An isoleucine in a loop of the target, a bacterial PTS EIIA type-2 domain-containing protein, formed part of a hydrophobic patch with nearby leucines and a helix alanine. The site around it also included a methionine and several basic residues. A nanobody (VHH) directed at this surface was mutated in rounds, and each variant was compared with the current lead, the best design up to that point. All structures and binding effects described here were computed, and experiments would be needed to confirm them.

Target sequence: MTRISDYIKLAFIKTDSQSKSKKKIIEEMVKMLEDAKEVSKKKSLEVYKALLRRESMGSTGIGQGVALPHVKISIIKKTRLLFANSASGIEFNSLDGEPVNIVFLLVGPDTSGAEYIKILSTLAQNLNDPYFRRSLAAARKKKEVLDVIRKKEKS

Starting nanobody: EVQLLESGGGEVQPGGSLRLSCAASGFTLGGYRISWYRQAPGKQREWVSVIFLGRLISYAESVKGRFTISRDNAKNTLYLQMSSLRAEDTAVYYCTSIVEDPRDPSREKFYWGQGTLVTVKP

Predicted structure:
Amino acid sequence: MTRISDYIKLAFIKTDSQSKSKKKIIEEMVKMLEDAKEVSKKKSLEVYKALLRRESMGSTGIGQGVALPHVKISIIKKTRLLFANSASGIEFNSLDGEPVNIVFLLVGPDTSGAEYIKILSTLAQNLNDPYFRRSLAAARKKKEVLDVIRKKEKS
Amino acid sequence: EVQLLESGGGEVQPGGSLRLSCAASGFTLGGYRISWYRQAPGKQREWVSVIFLGRLISYAESVKGRFTISRDNAKNTLYLQMSSLRAEDTAVYYCTSIVEDPRDPSREKFYWGQGTLVTVKP
């Protein structure tokens, strides 16, 4: 059973991001990986470029205030999930034309297969719940974000 | 090879219903993002609906409450149930998918079907 909380730590959570655009929020979240020593400063640019290349193929802003940027890249050694929220909203070129308030960013190694897909699938299923989305968007502290995720996992 | 084949289009009266199908071959629909788009004559292509990884569903505002996206994993087929159809729904409807490139998992490829025409009579 895949638990989202196994892949996300306090270092991977940003509350009340002030980023206003897709490029800025992805840059901010890649910086979080760099600051947590998950990727070197030199390599973080490559992760950023790979995420933007993926976005250019079709926005992961899939509606309902949610974006799910993701990429597999050999630079990343362990699958990691990052979260950010934004009360003011982020222009993400979402399919429904609306800003996003919740961003989950997933990175994993090239060799991650079923694990990576299962994390994205579990997130997608949980994000159908409007209470879960609202709770994540309203969280003011990193621990609150983790608590919302863990509570959702305990169905 | 990857193929997407739409079917189920046709002529319908205003207020009527149609069900579109999109059969996928060469990849599994449930693993990735699958969308319906449409293009009316002389207009730009516009997004209609999406299923992300078979789980997260969104609709364009113009079709909410009238269209329902779904899938059948056993048949590897995506559906769009359309009801309360209006003249402005007249368009060629396209099924699209983004899938991992089998030769490079860090890359994804975007596929389109050839489309199926829906005509709502005036």
């Amino acid at each position: 059973m895949t638990r989202i909380s196994d892949y996300i730590k306090l270092a991977f959570i940003k509350t009340d991001s002030q980023s206003k655009s897709k490029k800025k929020i992805i840059e901010e979240m890649v910086k979080m990986l760099e600051d947590a020593k998950e990727v070197s400063k030199k390599k973080s640019l490559e992760v950023y470029k790979a995420l933007l290349r993926r976005e250019s193929m079709g926005s992961t802003g899939i509606g309902q205030g949610v974006a799910l940027p993701h990429v597999k890249i050999s630079i990343i050694k362990k699958t990691r999930l990052l979260f950010a929220n934004s009360a003011s909203g982020i222009e993400f070129n979402s399919l429904d034309g609306e800003p996003v308030n919740i961003v989950f960013l997933l990175v994993g190694p090239d060799t991650s297969g079923a694990e990576y897909i299962k994390i994205l699938s579990t997130l997608a299923q949980n994000l159908n719940d409007p209470y879960f989305r609202r709770s994540l968007a309203a969280a003011r502290k990193k621990k609150e974000v983790l608590d919302v995720i863990r509570k959702k996992e305990k169905s | 090879e990857v193929q997407l084949l739409e079917s189920g289009g046709g002529e319908v009266q205003p207020g009527g219903s149609l069900r579109l199908s999109c059969a996928a071959s060469g990849f599994t629909l449930g693993g990735y993002r699958i969308s319906w788009y449409r293009q009316a004559p002389g207009k730009q292509r516009e997004w209609v609906s999406v299923i992300f990884l078979g789980r997260l569903i969104s609709y364009a505002e113009s079709v909410k409450g009238r269209f329902t996206i779904s899938r059948d994993n056993a048949k590897n087929t995506l559906y769009l149930q359309m009801s309360s159809l209006r003249a402005e729904d007249t368009a060629v409807y396209y099924c699209t998918s983004i899938v991992e490139d089998p030769r490079d998992p860090s890359r994804e490829k975007f596929y389109w079907g050839q489309g199926t025409l829906v005509t709502v009579k005036p």

Numbering is sequential along each chain and follows no antibody scheme. In the starting model, the nanobody's CDR2 lay against that isoleucine, I62, and the target helix spanning L120 to N128, while CDR3 faced target R53, R54, M57 and K72.

## Round 1: L56I

The CDR2 mutation L56I was predicted to destabilize the complex severely. Leucine had packed against target I62, A124, L127 and N128, whereas the variant could not be placed reliably on the target. Isoleucine is the same size but branches next to the backbone, so the site appeared sensitive to shape. The starting design remained the current lead.

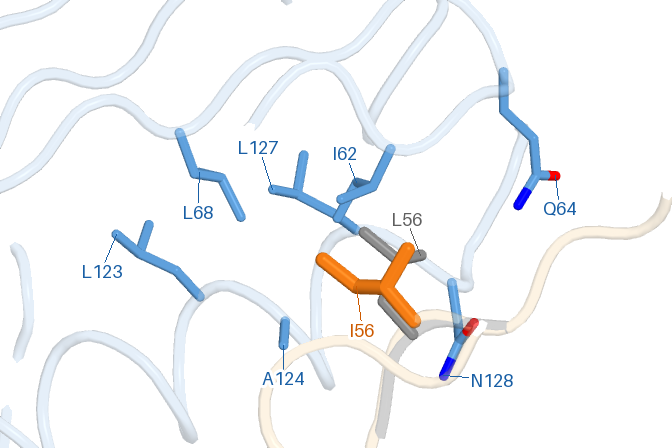
L56I laid onto the earlier design's pose, with the old side chain in gray, the new one in orange and target residues, including I62, A124, L127 and N128, in blue. Here and below, any dashes link polar atoms that lie close in one sampled model; some don't hold up in repeat predictions, and the text doesn't count them.

## Round 2: F110W

With F110W in CDR3, predicted binding was essentially unchanged. Phenylalanine had only grazed target M57, while tryptophan packed against it and hydrogen-bonded to its backbone. Elsewhere, binder R55 lost a hydrogen bond to target S121, which may have offset the gain. The mutation was not kept.

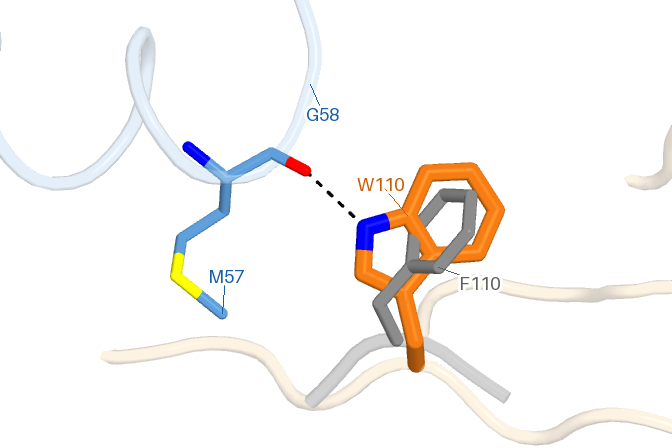
F110W beside target M57 and G58.

## Round 3: F52L

F52L came out behind in the prediction. The CDR2 phenylalanine had rested on target I62, L68, H70 and A124, and with leucine the binding geometry became uncertain. A broad, flat ring probably covered this patch better than a smaller aliphatic group could. F52 stayed.

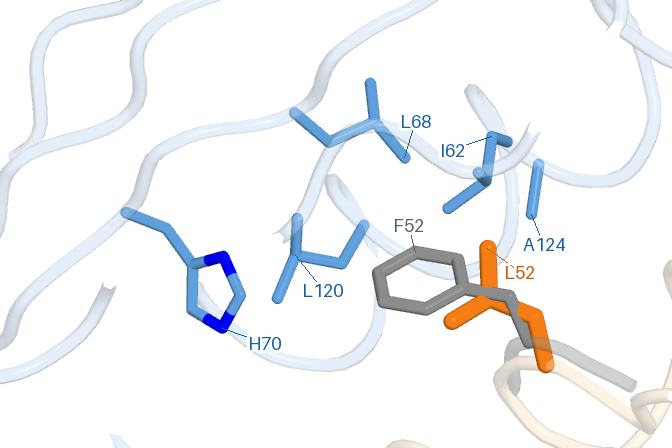
F52L among target I62, L68, H70, L120 and A124.

## Round 4: L56G

The modelled interaction got much weaker with L56G, and the variant was set aside. Glycine removed the side chain that had reached both target I62 and the helix around A124, and no dependable arrangement of the complex emerged. Lost hydrophobic packing was a likely cause, perhaps compounded by a more flexible CDR2.

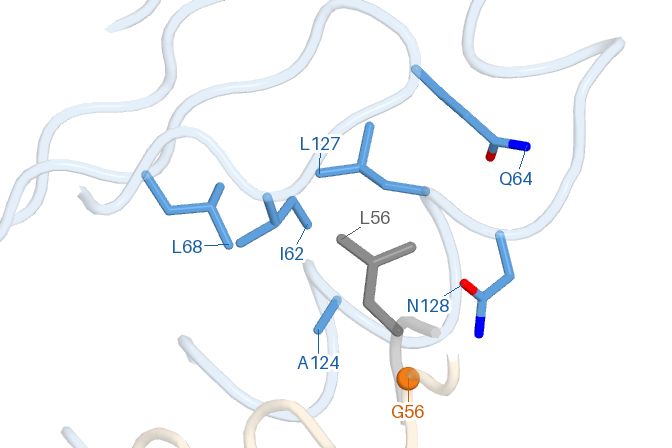
L56G with target I62, L68, A124 and L127 nearby.

## Round 5: L56R

L56R was predicted to diminish binding sharply. The model did not settle on an orientation, so the arginine's contacts could not be read. A long, charged side chain was presumably ill suited to the largely nonpolar space between target I62 and L127, and leucine was retained.

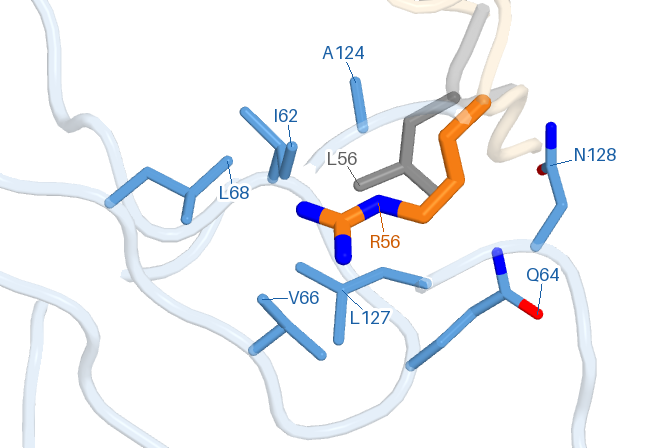
L56R superimposed on the earlier pose, near target I62, Q64, V66 and L127.

## Round 6: L56G/E108M

The double mutation L56G/E108M fell far behind the current lead in the prediction and was discarded. It removed both the leucine side chain and the CDR3 carboxylate that had formed a salt bridge with target R54, and the nanobody's position became unclear. Because L56G alone had already caused a large loss, the effect of E108M could not be judged.

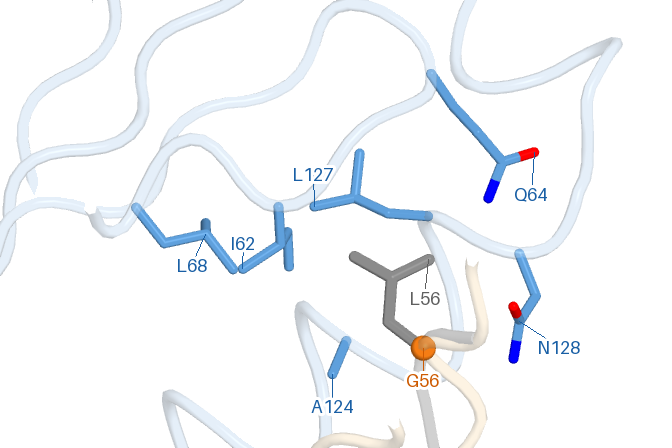
L56G from the double mutant, overlaid on the earlier pose beside target I62, A124, L127 and N128.

## Round 7: L53Q

L53Q, in CDR2, was predicted to boost binding greatly. Glutamine packed against target L120 and S121, just as leucine had. The differences lay elsewhere: binder I98 in CDR3 gained packing on target R54 and M57, while binder R55 lost its hydrogen bond to target S121 and binder E108 stopped packing on R54.

Glutamine can pack through its methylene groups while leaving a polar tip to water, which may have suited this partly polar stretch of helix. A small shift in how the nanobody sat was also plausible, but the local contacts did not explain so large a gain. This variant became the current lead.

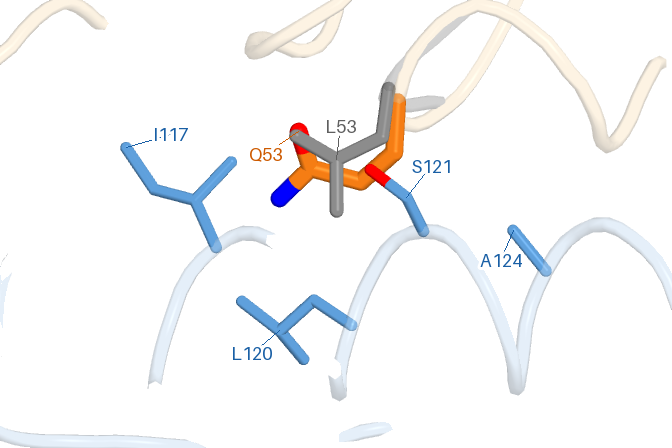
L53Q alongside target I117, L120, S121 and A124.

## Round 8: I57T

Introducing I57T made the modelled interaction far weaker. Binder I57, in CDR2, had hydrogen-bonded through its backbone to target Q64, and the variant had no well-defined placement. Threonine could in principle make the same bond, so that contact did not account for the loss. The isoleucine side chain, which was kept, may have supported the local fold.

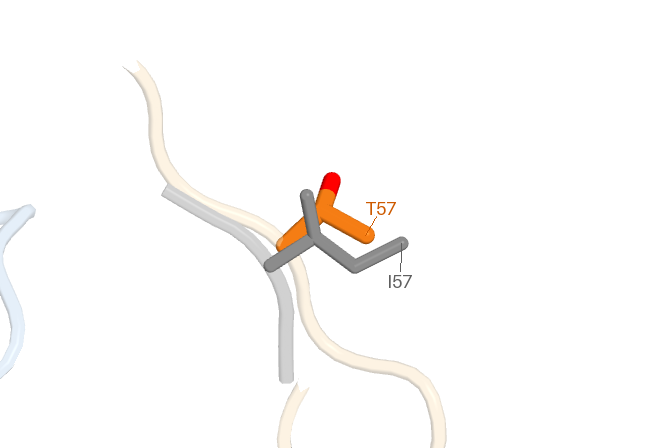
I57T laid onto the earlier pose, with no target residue close enough to be drawn.

## Round 9: L56V

A large loss of complex stability was predicted for L56V, and the current lead stood. Leucine's packing between target I62 and the helix gave way to an unresolved binding mode. Valine is hydrophobic but shorter and, like isoleucine, branched at the beta carbon, which suggested that both reach and shape mattered here.

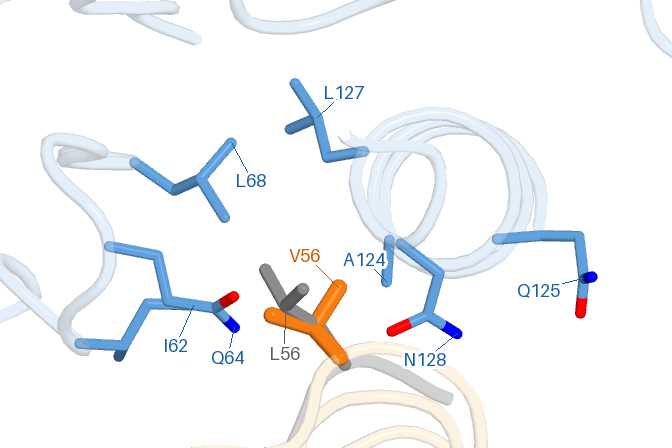
L56V placed on the earlier pose, surrounded by target I62, L68, A124, L127 and N128.

## Round 10: V50W

V50W came out far behind in the prediction. Valine, at the start of CDR2, had packed against target L95, and with tryptophan the model offered no trustworthy complex. The bulky indole probably did not fit the space beside this target loop. V50 was left in place.

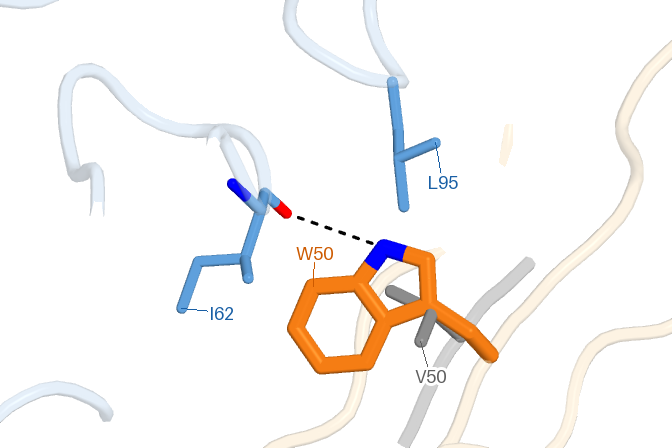
V50W next to target I62 and L95.

## Round 11: R55V

R55V was predicted to stabilize the complex. At this CDR2 position, valine preserved the packing on target A124 and Q125, although the hydrogen bond to Q125 and a backbone hydrogen bond to N128 disappeared. Meanwhile, binder R33 gained a hydrogen bond to the backbone of target G58, and binder Q53 began to pack on target A124. A compact side chain may have let neighboring residues seat more closely, outweighing the lost polar contacts. R55V joined L53Q in the current lead.

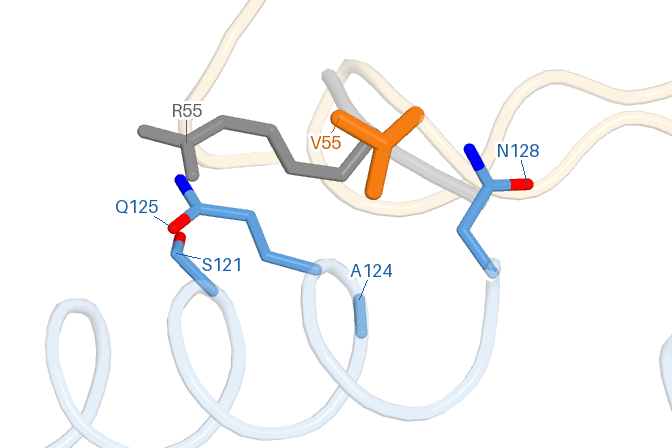
R55V against target S121, A124, Q125 and N128.

## Round 12: F110Y

F110Y came out level with the current lead in the prediction and was not adopted. By this stage binder F110 packed on target M57, and tyrosine did the same, with its hydroxyl adding no hydrogen bond to the target. Binder L56 lost its packing on target A124 without evident cost.

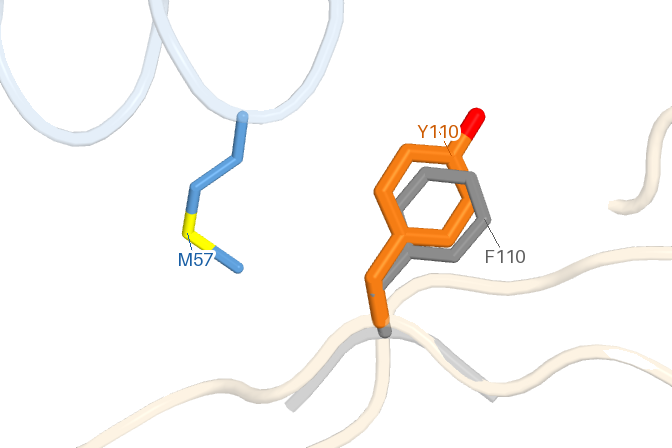
F110Y near target M57.

## Round 13: L56S

Predicted binding diminished steeply with L56S, so the current lead was unchanged. No reliable docking geometry was found for the variant. Serine, being small and polar, was unlikely to replace the nonpolar surface that leucine had presented to target I62, A124 and L127.

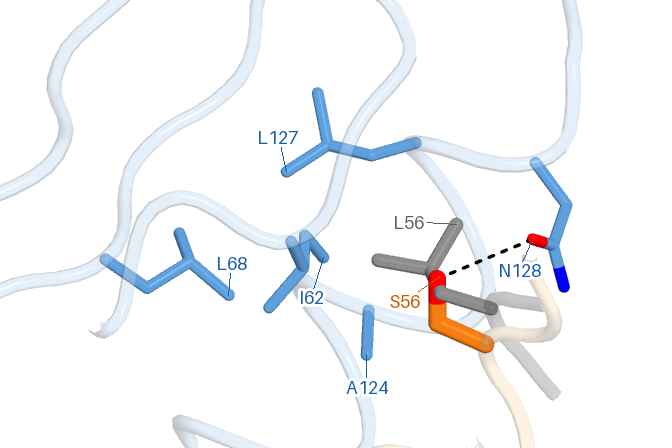
L56S amid target I62, L68, A124, L127 and N128.

## Round 14: L56I

L56I, now made in the L53Q/R55V background, was again predicted to destabilize the complex strongly. As before, the variant's position on the target was doubtful, and it was dropped. The neighboring mutations had apparently not relaxed the preference for leucine's shape between target I62 and L127.

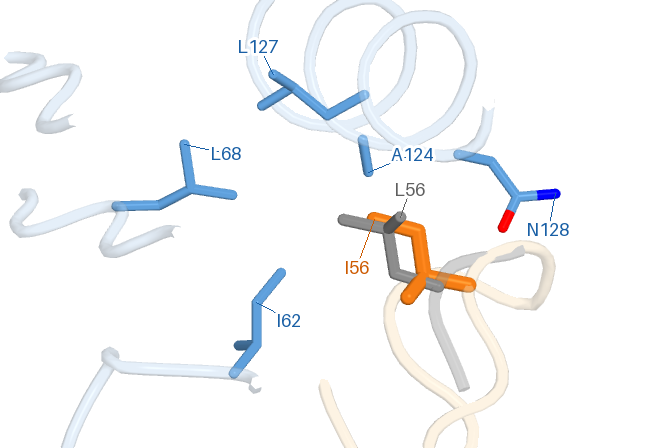
L56I with target I62, L68, A124, L127 and N128 around it.

## Round 15: R33Q/F110L

The modelled interaction got stronger with R33Q/F110L. In CDR1, R33 had hydrogen-bonded to the backbone of target G58 and S59, but it had also held a positive charge close to target R54. Glutamine gave up the G58 bond, kept the one to S59 and formed a hydrogen bond with R54 itself. In CDR3, leucine packed on target M57 as phenylalanine had.

Exchanging charge repulsion for a hydrogen bond was a reasonable explanation, though neither mutation was tested alone and the credit could not be divided. Both were carried forward.

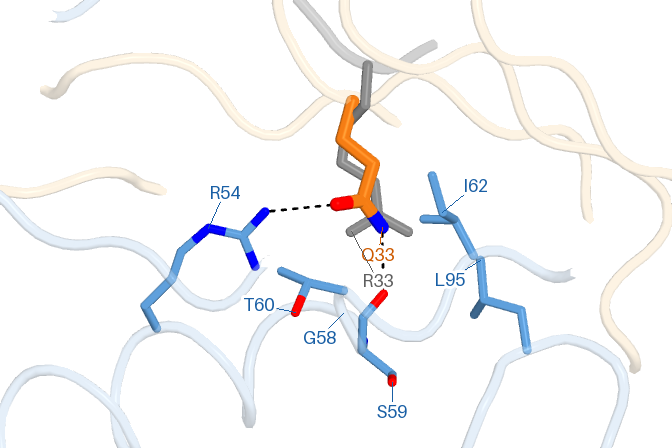
R33Q facing target R54, G58, S59 and T60.

## Round 16: E100Q

E100Q made no appreciable difference to predicted binding. The CDR3 glutamate had formed a salt bridge with target K72, which the neutral glutamine only brushed. Binder S106 also lost its packing on target D110, while binder Q53 gained a hydrogen bond to target S121. Either the salt bridge contributed little, as is common near solvent, or the changes cancelled. The current lead kept E100.

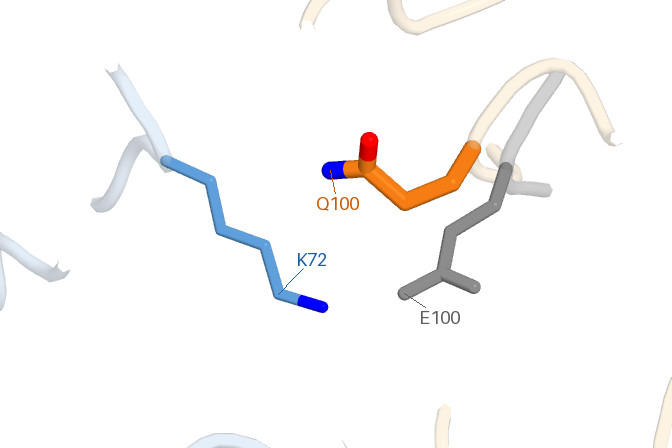
E100Q opposite target K72.

## Round 17: V50G/R107L

V50G/R107L was predicted to diminish binding and was not retained. Glycine gave up the packing on target L95, and leucine in CDR3 removed a positive charge near target R53, but neither new residue made a lasting contact with the target. Binder L56 also lost its packing on target A124. A gap at position 50 may have cost more than the charge relief returned, although the paired mutations left this unproven.

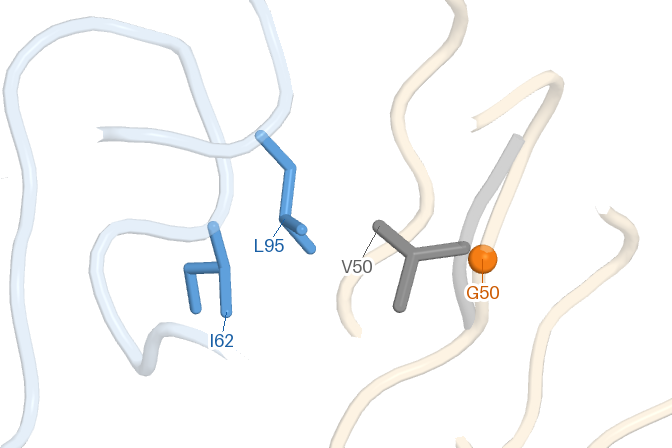
V50G beside target I62 and L95.

## What the predictions favored

The best design overall carried R33Q/L53Q/R55V/F110L. It came out far ahead of the starting nanobody in the prediction, and its interface was modelled with confidence.

Final nanobody: EVQLLESGGGEVQPGGSLRLSCAASGFTLGGYQISWYRQAPGKQREWVSVIFQGVLISYAESVKGRFTISRDNAKNTLYLQMSSLRAEDTAVYYCTSIVEDPRDPSREKLYWGQGTLVTVKP

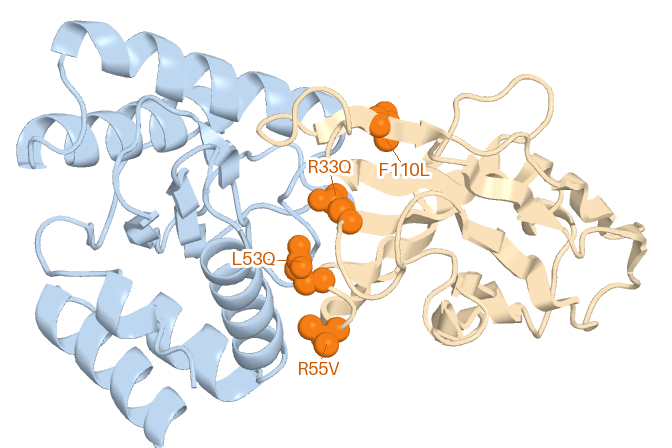
The whole final complex, with the target in pale blue, the binder in pale orange and the side chains of R33Q/L53Q/R55V/F110L as orange spheres.

The predictions favored a closely fitted hydrophobic CDR2 around target I62: leucine at binder position 56, an aromatic ring at 52 and a modest side chain such as valine at 50, against target L95. Framework W47 added packing on target L95 and D96, while binder I57 and S58 held the target loop at Q64 and I62 through hydrogen bonds involving backbone atoms. Along the target helix, glutamine was preferred to leucine at binder position 53, and compact valine to arginine at 55.

Near target R54, the favored design offered a neutral hydrogen-bonding residue at 33, introduced together with L110, as well as packing from I98 and a salt bridge from E108. Binder position 110 accepted several aromatic or aliphatic side chains against target M57, and the charge at 100 appeared dispensable.

The predictions argued against tryptophan at 50, a smaller aliphatic residue at 52, threonine at 57 and, less certainly, glycine at 50 or a positive charge at 33. Most consistently, they argued against replacing L56, where every smaller, polar, charged or beta-branched substitute tried was expected to weaken binding greatly.